The target is a plasmid stabilization system protein from Leptonema illini.

Target sequence: MKRYKFGEHARQELILTTKGYRAISASLSRRFVKEFQATLSTIRQFPEIGVQSYGGAQKFHLDVFKYTIVYIVLDDIVHIVAVAPQRKKPGYWKDRLRNIHQ

Starting antibody Fv, with heavy (HC) and light (LC) chains each numbered sequentially: VH: QVQLVQSGAEVKKPGASVKVSCKASGYTLTDFDMHWVRQAPGQGLEWMGETALFIDLITYNEKFKGKATMTRDTSTSTAYMELSSLRSEDTAVYYCTIGDKSGVPLAYWGQGTLVTVSS VL: DIVMTQTPLSLSVTPGQPASISCRSSQSLLDSNGNSYLEWYLQKPGQSPKLLIYKASNRASGVPDRFSGSGSGTDFTLKISRVEAEDVGVYYCFQGLQLPFTFGQGTKLEIK

A model of the two together, with the target as the first chain:
């Protein structure tokens, strides 16, 4: 299973989404975080499973919650670029790739 | 098997601080949320707050904001709760507790740490 | 905050007799999946609380079948079909639906 790192924007997106679900109920927030962790675990075991996207990034959807993990594999590390709501403008995260390639 | 082992009892003077530790074994610490619960002598249980350990997101019960500080060290699988500016009414047993895969938030409990604040 | 109200606060039971403890929440504990996020704990003298019942009616692993939970929404009941000496302690209901999480006041069960 490959190691992983959150980009700063992706980490903030995960935190804000989690807080958003907490405002509805703590149980809903727990369910979201569990599904996110399970999806990330799948990516770490099978890094090529995602759909190819801009700049060598890949996308993989959560099952129940309408979010997508955008990631790129560099130096055997899964870098999480975005925790993207599916309704958000495609590719809004593209500029974040400069910070990861540094 | 999930096990939570807490640091030993503490006796403190008013105005001091105390840091209670909770070491987890038998699971990956970041898979679950860590909670702290207090019980004053002869009293009921009070939820103090939660750390969502995966993203290190802390939510305090408003009653304990400014009194309690929750931290963690993932390299040693240990969570901490620090109580500041101790007063006699802070005398209590403090429990760490953690969720399970069924979605129960307080499934497994530490043995408790008695903190006594006396002059 | 969701207020959890237990009745009675104290209960004295002859061994072998049934016991019943009520818990009422100030707001519904149902989530969108139809689960009631209500737990029951037993704290035996000198011990940490232990989970008895989760999601209103499910027994935790290792809990004897003489313990049962029922109810939904705002009204919940813990029943012990035949009280034994090892059942002494304080019983708490707890809601895990909304922050801050809250406990009932506790019900002390004694053997007479």
């Amino acid at each position: 299973m490959k190691r992983y790192k959150f980009g700063e924007h992706a980490r903030q997106e995960l935190i804000l989404t989690t807080k958003g679900y907490r405002a509805i109920s703590a149980s809903l927030s727990r369910r979201f975080v569990k599904e996110f962790q399970a999806t990330l675990s799948t990516i770490r075991q099978f890094p090529e499973i995602g759909v190819q996207s801009y700049g060598g990034a890949q996308k993989f959807h959560l099952d129940v919650f309408k979010y997508t993990i955008v990631y790129i594999v560099l130096d055997d590390i899964v870098h999480i670029v975005a925790v993207a709501p599916q309704r958000k403008k495609p590719g809004y995260w593209k500029d974040r790739l400069r910070n990861i390639h540094q | 098997q999930v096990q939570l082992v807490q640091s030993g009892a503490e006796v403190k003077k008013p105005g001091a601080s105390v840091k209670v530790s909770c070491k987890a074994s038998g699971y990956t610490l970041t898979d679950f949320d860590m909670h702290w619960v207090r019980q004053a002598p002869g009293q009921g249980l009070e939820w103090m707050g939660e750390t969502a350990l995966f993203i290190d997101l802390i939510t305090y019960n408003e009653k304990f904001k400014g009194k309690a500080t929750m931290t963690r060290d993932t390299s040693t699988s240990t969570a901490y709760m620090e109580l500041s500016s101790l007063r006699s009414e802070d005398t209590a047993v403090y429990y760490c507790t953690i969720g399970d895969k069924s979605g129960v938030p307080l499934a497994y409990w530490g043995q408790g740490t008695l903190v006594t604040v006396s002059s | 905050d969701i207020v959890m109200t237990q009745t009675p606060l104290s209960l004295s039971v002859t061994p072998g007799q049934p016991a019943s403890i009520s818990c009422r929440s100030s707001q519904s504990l149902l989530d969108s999946n139809g689960n009631s996020y209500l737990e029951w704990y037993l704290q035996k003298p000198g011990q940490s609380p232990k989970l008895l019942i989760y999601k209103a009616s499910n027994r935790a692993s290792g809990v004897p079948d003489r313990f049962s939970g029922s109810g939904s929404g705002t009204d919940f009941t813990l029943k012990i079909s035949r009280v034994e000496a090892e059942d002494v302690g304080v019983y708490y209901c707890f809601q895990g639906l909304q922050l801050p999480f809250t406990f009932g006041q506790g019900t002390k069960l004694e053997i007479k």

Nothing here has been measured in a lab; every structure and every effect on binding is a model's prediction.

The first design pairs HC P105D with LC Y37Q. HC Pro105, in CDR-H3, rests against target Arg30, and LC Tyr37, in CDR-L1, against target Ser27. The variant is predicted to perform far worse against the target than its parent, the starting Fv. It has no reliable pose, so the cause is unclear, though trading two rings for polar side chains may remove useful packing.

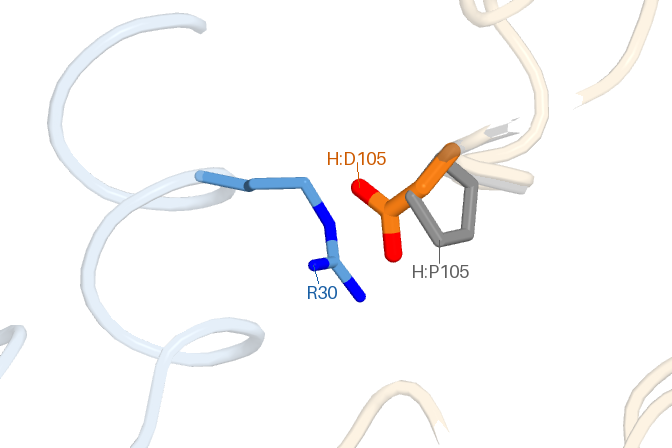
HC P105D overlaid on the parent's pose beside target Arg30, with the old side chain gray, the new one orange and the target residue blue. Only one of the repeated predictions is pictured each time, with dashes for its possible hydrogen bonds; the description keeps to bonds found in a majority of the models.

Next comes HC L57P, in CDR-H2, where the leucine lies against target Lys19 and Arg22. For this binder, the modelled association is strongly disfavored relative to the parent. No dependable pose emerges. Proline has less reach than leucine and restricts the backbone, and either could unsettle the loop.

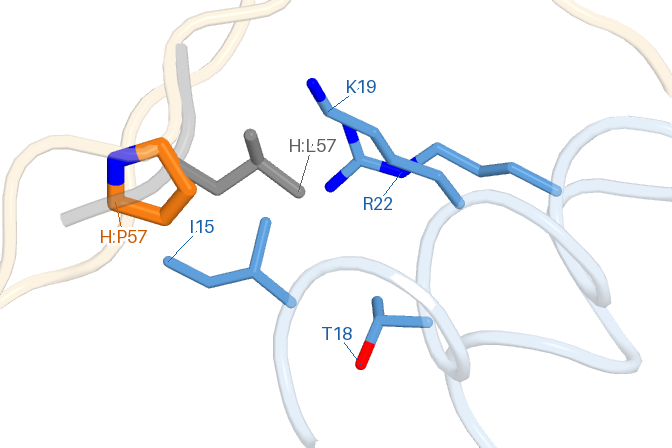
HC L57P on the parent's pose, with target Ile15, Thr18, Lys19 and Arg22.

LC L97F changes a CDR-L3 leucine that touches target Ser25 and shares a backbone hydrogen bond with target Ala26. The variant's predicted engagement with the target fades sharply. Its placement is uncertain, but a rigid aromatic ring may be too bulky where the two backbones come so close.

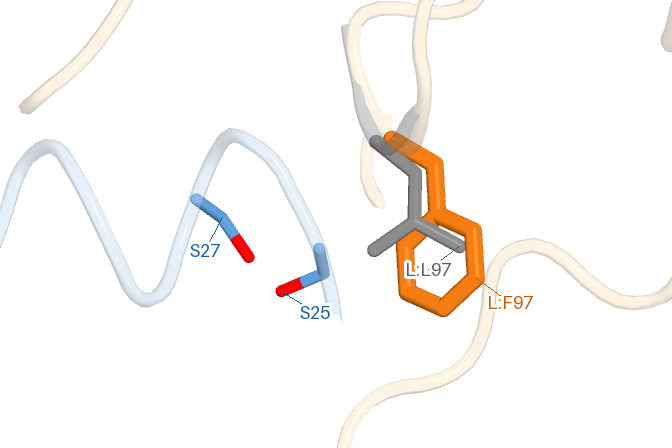
LC L97F on the parent's pose, with target Ser25 and Ser27.

One position along, LC Q98L replaces a glutamine that only grazes target Ile24 and Ala26. Against the target, this variant is expected to perform worse than the parent. The pose shifts and the leucine meets target Lys2, while HC Phe54, Ile55 and Leu57 lose contact with target Phe36, Ile15 and Lys19, respectively. The new contact apparently cannot repay the lost CDR-H2 packing.

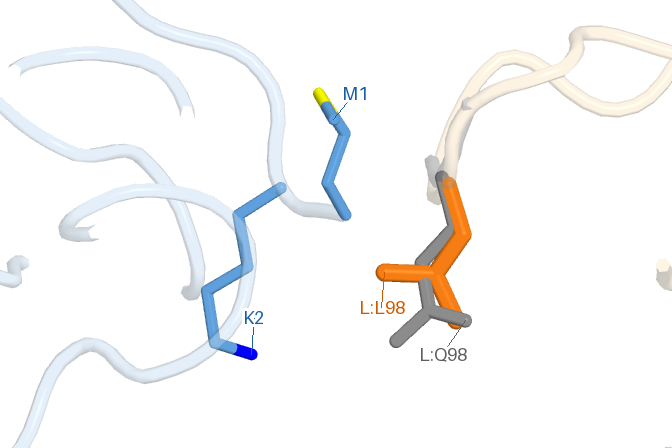
LC Q98L with target Met1 and Lys2, the parent overlaid on the new pose.

HC P105L and LC G96T alter two neighbors of target Arg30: the proline leans on it, and the CDR-L3 glycine hydrogen-bonds to it through the backbone. With both changes, the computed association is disfavored relative to the parent. There is no trustworthy pose to inspect. Larger side chains might crowd the arginine, but the two effects cannot be separated.

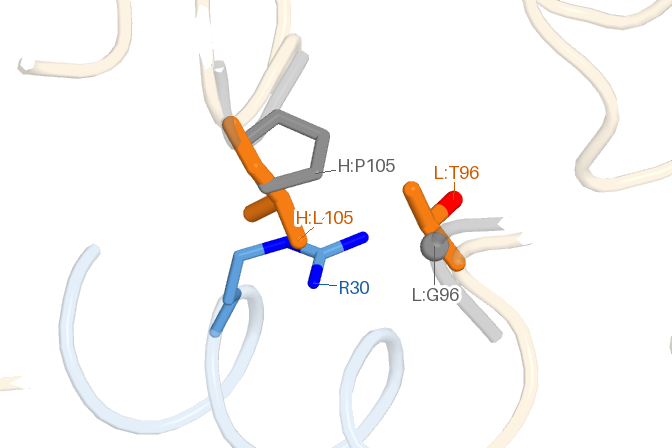
LC G96T and HC P105L on the parent's pose, around target Arg30.

LC G96E revisits that glycine, this time alongside LC F101Y, at a CDR-L3 phenylalanine that sits against target Ala26. Engagement is predicted to fall steeply, and the model cannot settle on a pose. An acid near target Arg30 sounds attractive, but a site occupied by glycine may lack room for it. The tyrosine's hydroxyl could also contribute.

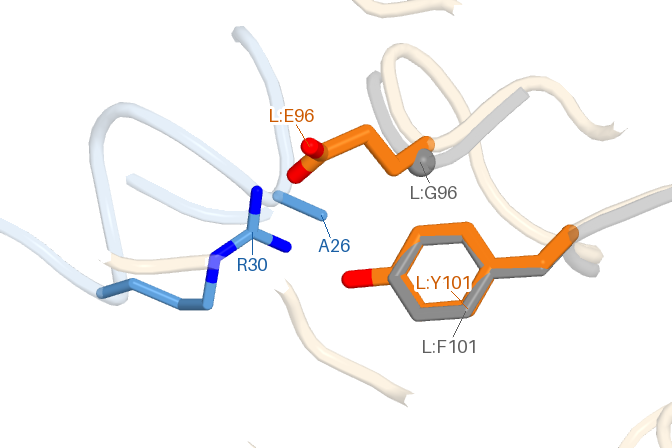
LC G96E and F101Y on the parent's pose, with target Ala26 and Arg30.

The next design combines LC D31Y and LC F101W. LC Asp31, in CDR-L1, forms a salt bridge with target Arg31, while LC Phe101 contacts target Ala26. In the model, this variant performs far worse than the parent. Its contacts cannot be read reliably, though removing a charge partner and adding two bulky rings are both plausible costs.

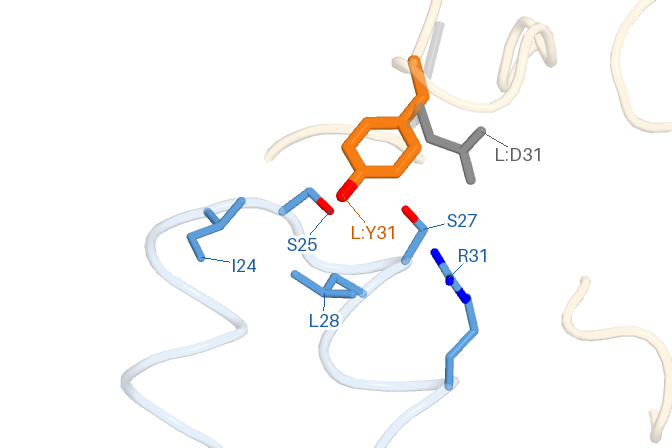
LC D31Y on the parent's pose, with target Ile24, Ser25, Ser27, Leu28 and Arg31.

HC F32W and LC F101D replace two phenylalanines: the first, in CDR-H1, has no consistent target contact, and the second touches target Ala26. For the binder carrying both, the predicted association is favored over the parent. HC Trp32 brushes target Lys34 and Gln37, and LC Asp101 forms a salt bridge with target Arg30. HC Glu50 switches from target Arg22 to Arg30, which loses its contacts with HC Gly103 and Pro105. Charge pairing is a likely explanation, although neither change is tested alone. This design becomes the parent.

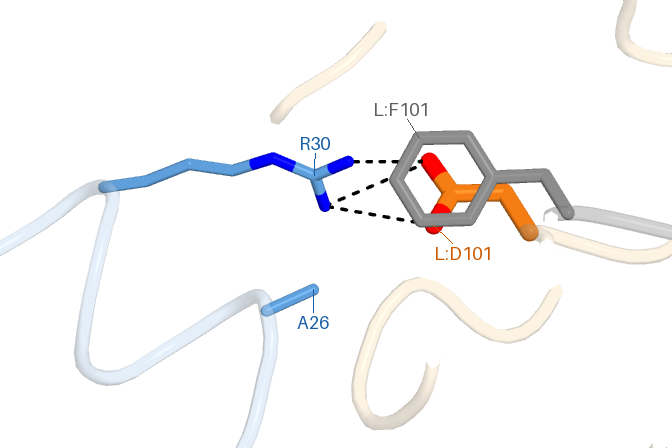
LC F101D with target Ala26 and Arg30.

LC L97V shortens the leucine that touches target Ser25 and bonds to the backbone of target Ala26. Predicted engagement remains about steady. Valine keeps that bond and adds a backbone hydrogen bond to target Ser25, while contacts elsewhere are both gained and lost. The site seems to accept a smaller side chain more readily than a larger one. The parent keeps its leucine.

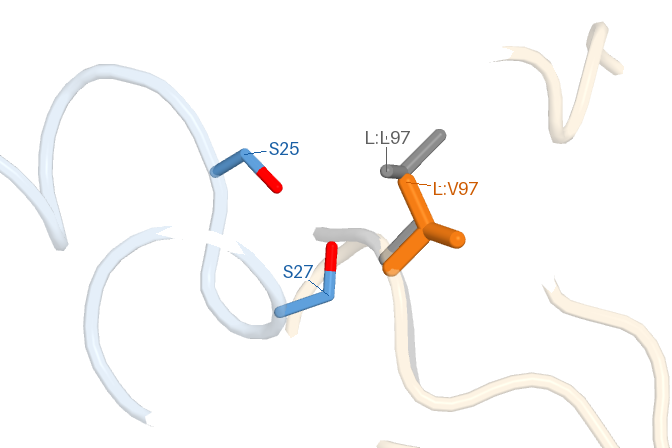
LC L97V with target Ser25 and Ser27.

LC G96S and LC D101L come next. The glycine's backbone now hydrogen-bonds to target Ser27 and Arg30, and the aspartate pairs with that same arginine. Against the target, the variant is computed to perform far worse than the parent. No convincing pose is found. Leucine cannot keep the salt bridge, and serine may disturb the loop, so either could be responsible.

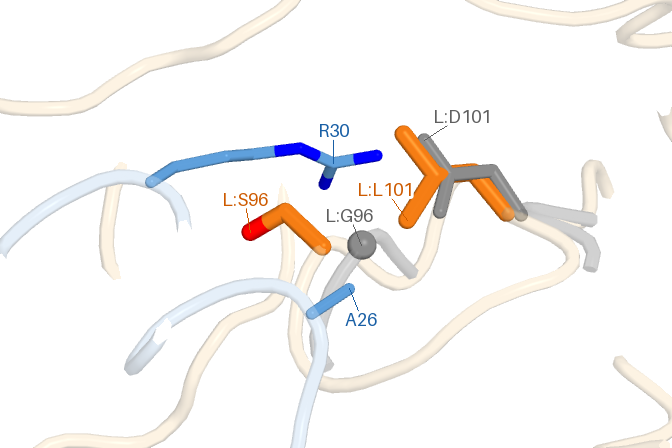
LC G96S and D101L on the parent's pose, with target Ala26 and Arg30.

Another design joins LC Y37F with LC Q98E. The tyrosine rests on target Ser27 and hydrogen-bonds to target Arg31, and the glutamine bonds to the backbone of target Ile24. The expected association is heavily disfavored relative to the parent. Phenylalanine keeps the packing, but glutamate only skims target Ala26. Both hydrogen bonds vanish, as does the one between LC Gly96 and target Ser27, suggesting that this polar network matters.

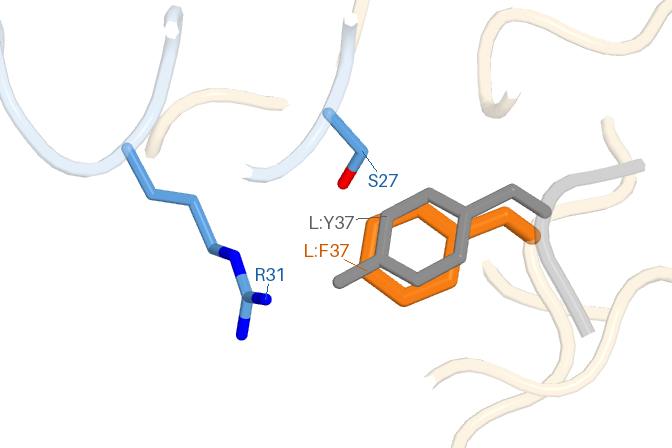
LC Y37F with target Ser27 and Arg31.

HC L57N changes the leucine that now lies across target Thr18, Lys19 and Arg22. Modelled engagement fades greatly. Asparagine still touches Thr18 and hydrogen-bonds to Arg22, but the pose moves. New salt bridges form to target Lys34 and Arg44, while LC Asp31 loses target Arg31. Together with the proline result, this suggests that leucine's nonpolar reach helps seat the binder.

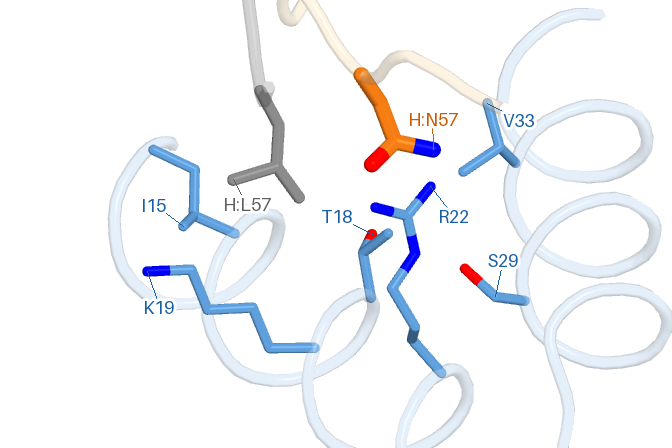
HC L57N among target residues including Thr18, Lys19 and Arg22.

HC G103D adds a side chain to a CDR-H3 glycine that makes only glancing contact with target Lys34. This variant is predicted to perform better than the parent. The aspartate nestles against target Arg31 and forms a salt bridge with it, and HC Pro105 regains target Arg30, though HC Thr59 loses its packing on target Arg22. The gain probably comes from giving an underused position a complementary charge. The change is carried forward.

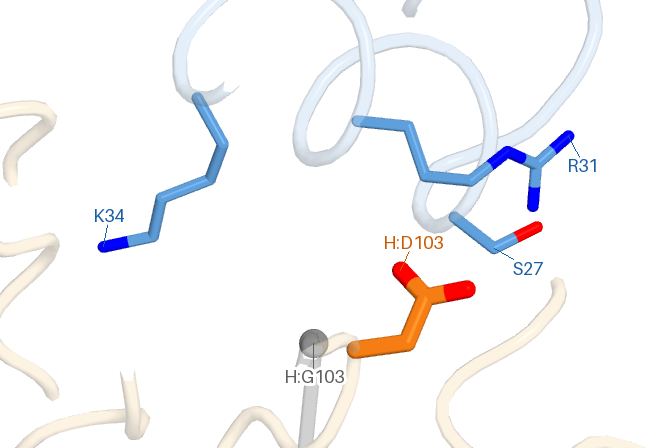
HC G103D with target Ser27, Arg31 and Lys34.

LC D31T and LC L97W change the other aspartate paired with target Arg31 and the leucine whose backbone bonds to target Ala26. For this binder, the computed association is strongly disfavored relative to the parent. Threonine makes no lasting contact, and tryptophan takes up target Arg31 in a shifted pose. Despite new salt bridges elsewhere, HC Thr30 loses target Gln37, and HC Phe54 loses target Tyr4 and Leu40. The missing charge, the added bulk or both may displace the binder.

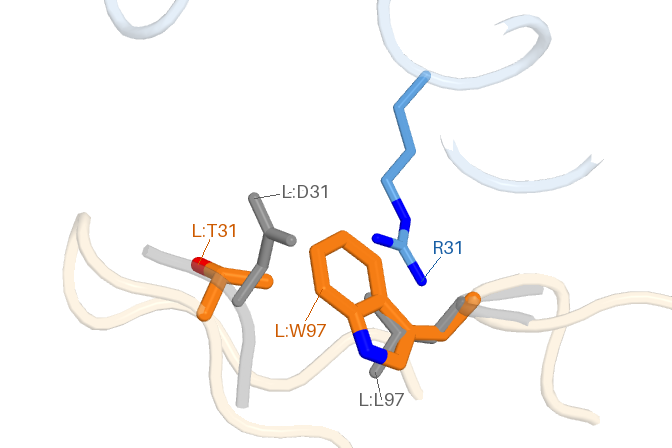
LC L97W and D31T with target Arg31, the parent overlaid on the new pose.

LC Q98E now appears alone, replacing the glutamine that bonds to the backbone of target Ile24 and touches target Ser25. The variant's engagement is predicted to fade. Glutamate scarcely reaches target Ile24 and Ala26, although HC Glu50 regains target Arg22. Glutamine's amide can donate a hydrogen bond to a backbone carbonyl, which may explain why neither glutamate nor leucine stands in for it.

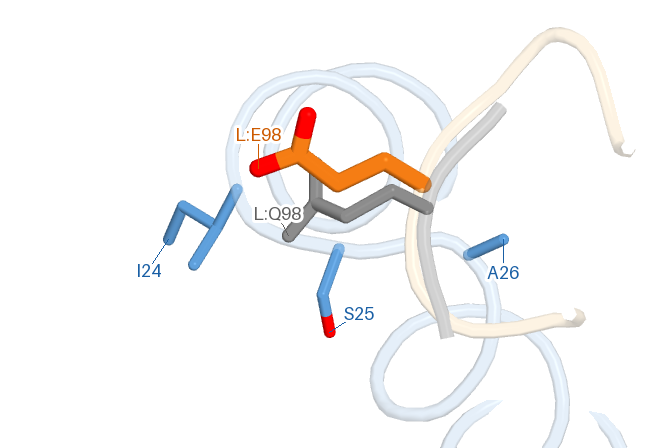
LC Q98E with target Ile24, Ser25 and Ala26.

HC A52L and LC L99D change a CDR-H2 alanine that just grazes target Arg22 and a CDR-L3 leucine lying against target Arg22 and Ala26. Against the target, the variant is expected to perform better than the parent. HC Leu52 lightly touches target Thr18, Arg22, Ser29, Arg30 and Val33. LC Asp99 and HC Glu50 both form salt bridges with target Arg22, and HC Asp33 gains one with target Lys34, while HC Phe54 gives up some packing. Better charge matching may drive the gain, but neither change is isolated. Both are kept.

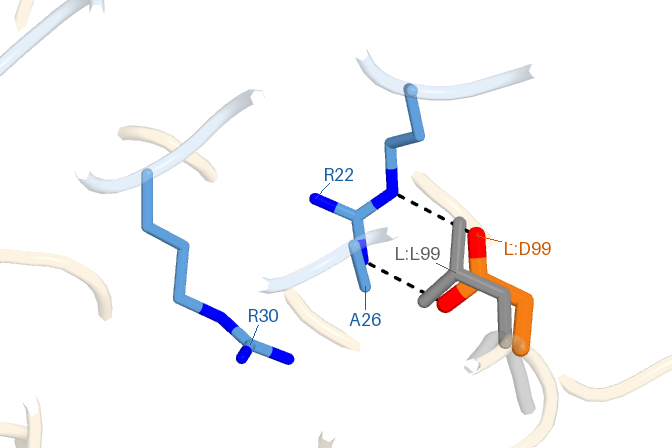
LC L99D with target Arg22, Ala26 and Arg30.

That design is the best overall, and it is predicted to bind far better than the starting Fv. It carries HC F32W, A52L and G103D, plus LC L99D and F101D.

Final sequence: VH: QVQLVQSGAEVKKPGASVKVSCKASGYTLTDWDMHWVRQAPGQGLEWMGETLLFIDLITYNEKFKGKATMTRDTSTSTAYMELSSLRSEDTAVYYCTIGDKSDVPLAYWGQGTLVTVSS VL: DIVMTQTPLSLSVTPGQPASISCRSSQSLLDSNGNSYLEWYLQKPGQSPKLLIYKASNRASGVPDRFSGSGSGTDFTLKISRVEAEDVGVYYCFQGLQDPDTFGQGTKLEIK

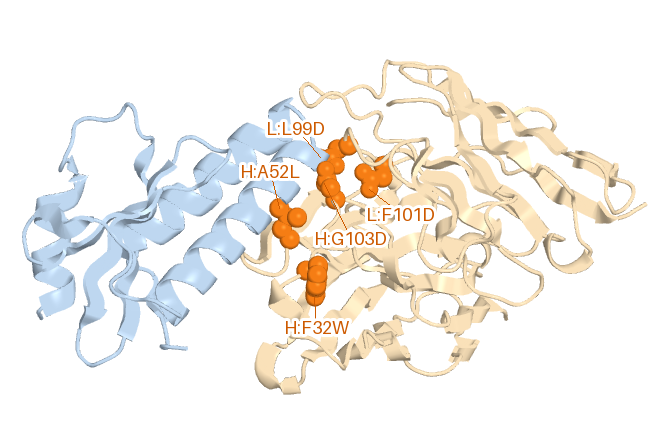
The whole final complex, with the target pale blue, the binder pale orange and side chains that differ from the start as orange spheres.

For this target, the predictions favor acidic side chains placed against its basic helical face. LC Asp99 and HC Glu50 meet target Arg22, LC Asp101 and HC Glu50 meet target Arg30, HC Asp103 and LC Asp31 meet target Arg31, and HC Asp33 meets target Lys34. Every improvement includes a new aspartate, though only HC G103D shows the benefit on its own.

The favored design also keeps a nonpolar CDR-H2 patch, with HC Phe54 against target Phe6, Val33 and Phe36, and HC Ile55 and Leu57 along target Leu14, Thr18 and Lys19. Hydrogen bonds complete the interface, from the side chains of HC Thr59, LC Tyr37 and LC Gln98 and the backbones of HC Thr30, LC Gly96 and LC Leu97.

The predictions argue against proline or asparagine at HC 57, aromatic bulk at LC 97, where leucine or valine fits, and losing the amide at LC 98. Designs that replace LC Gly96, LC Asp31, LC Tyr37 or HC Pro105 also fare poorly, though always with a second change present. Negative charge alone is not enough: the model favors it where it reaches an arginine and leaves the light chain's hydrogen bonds in place.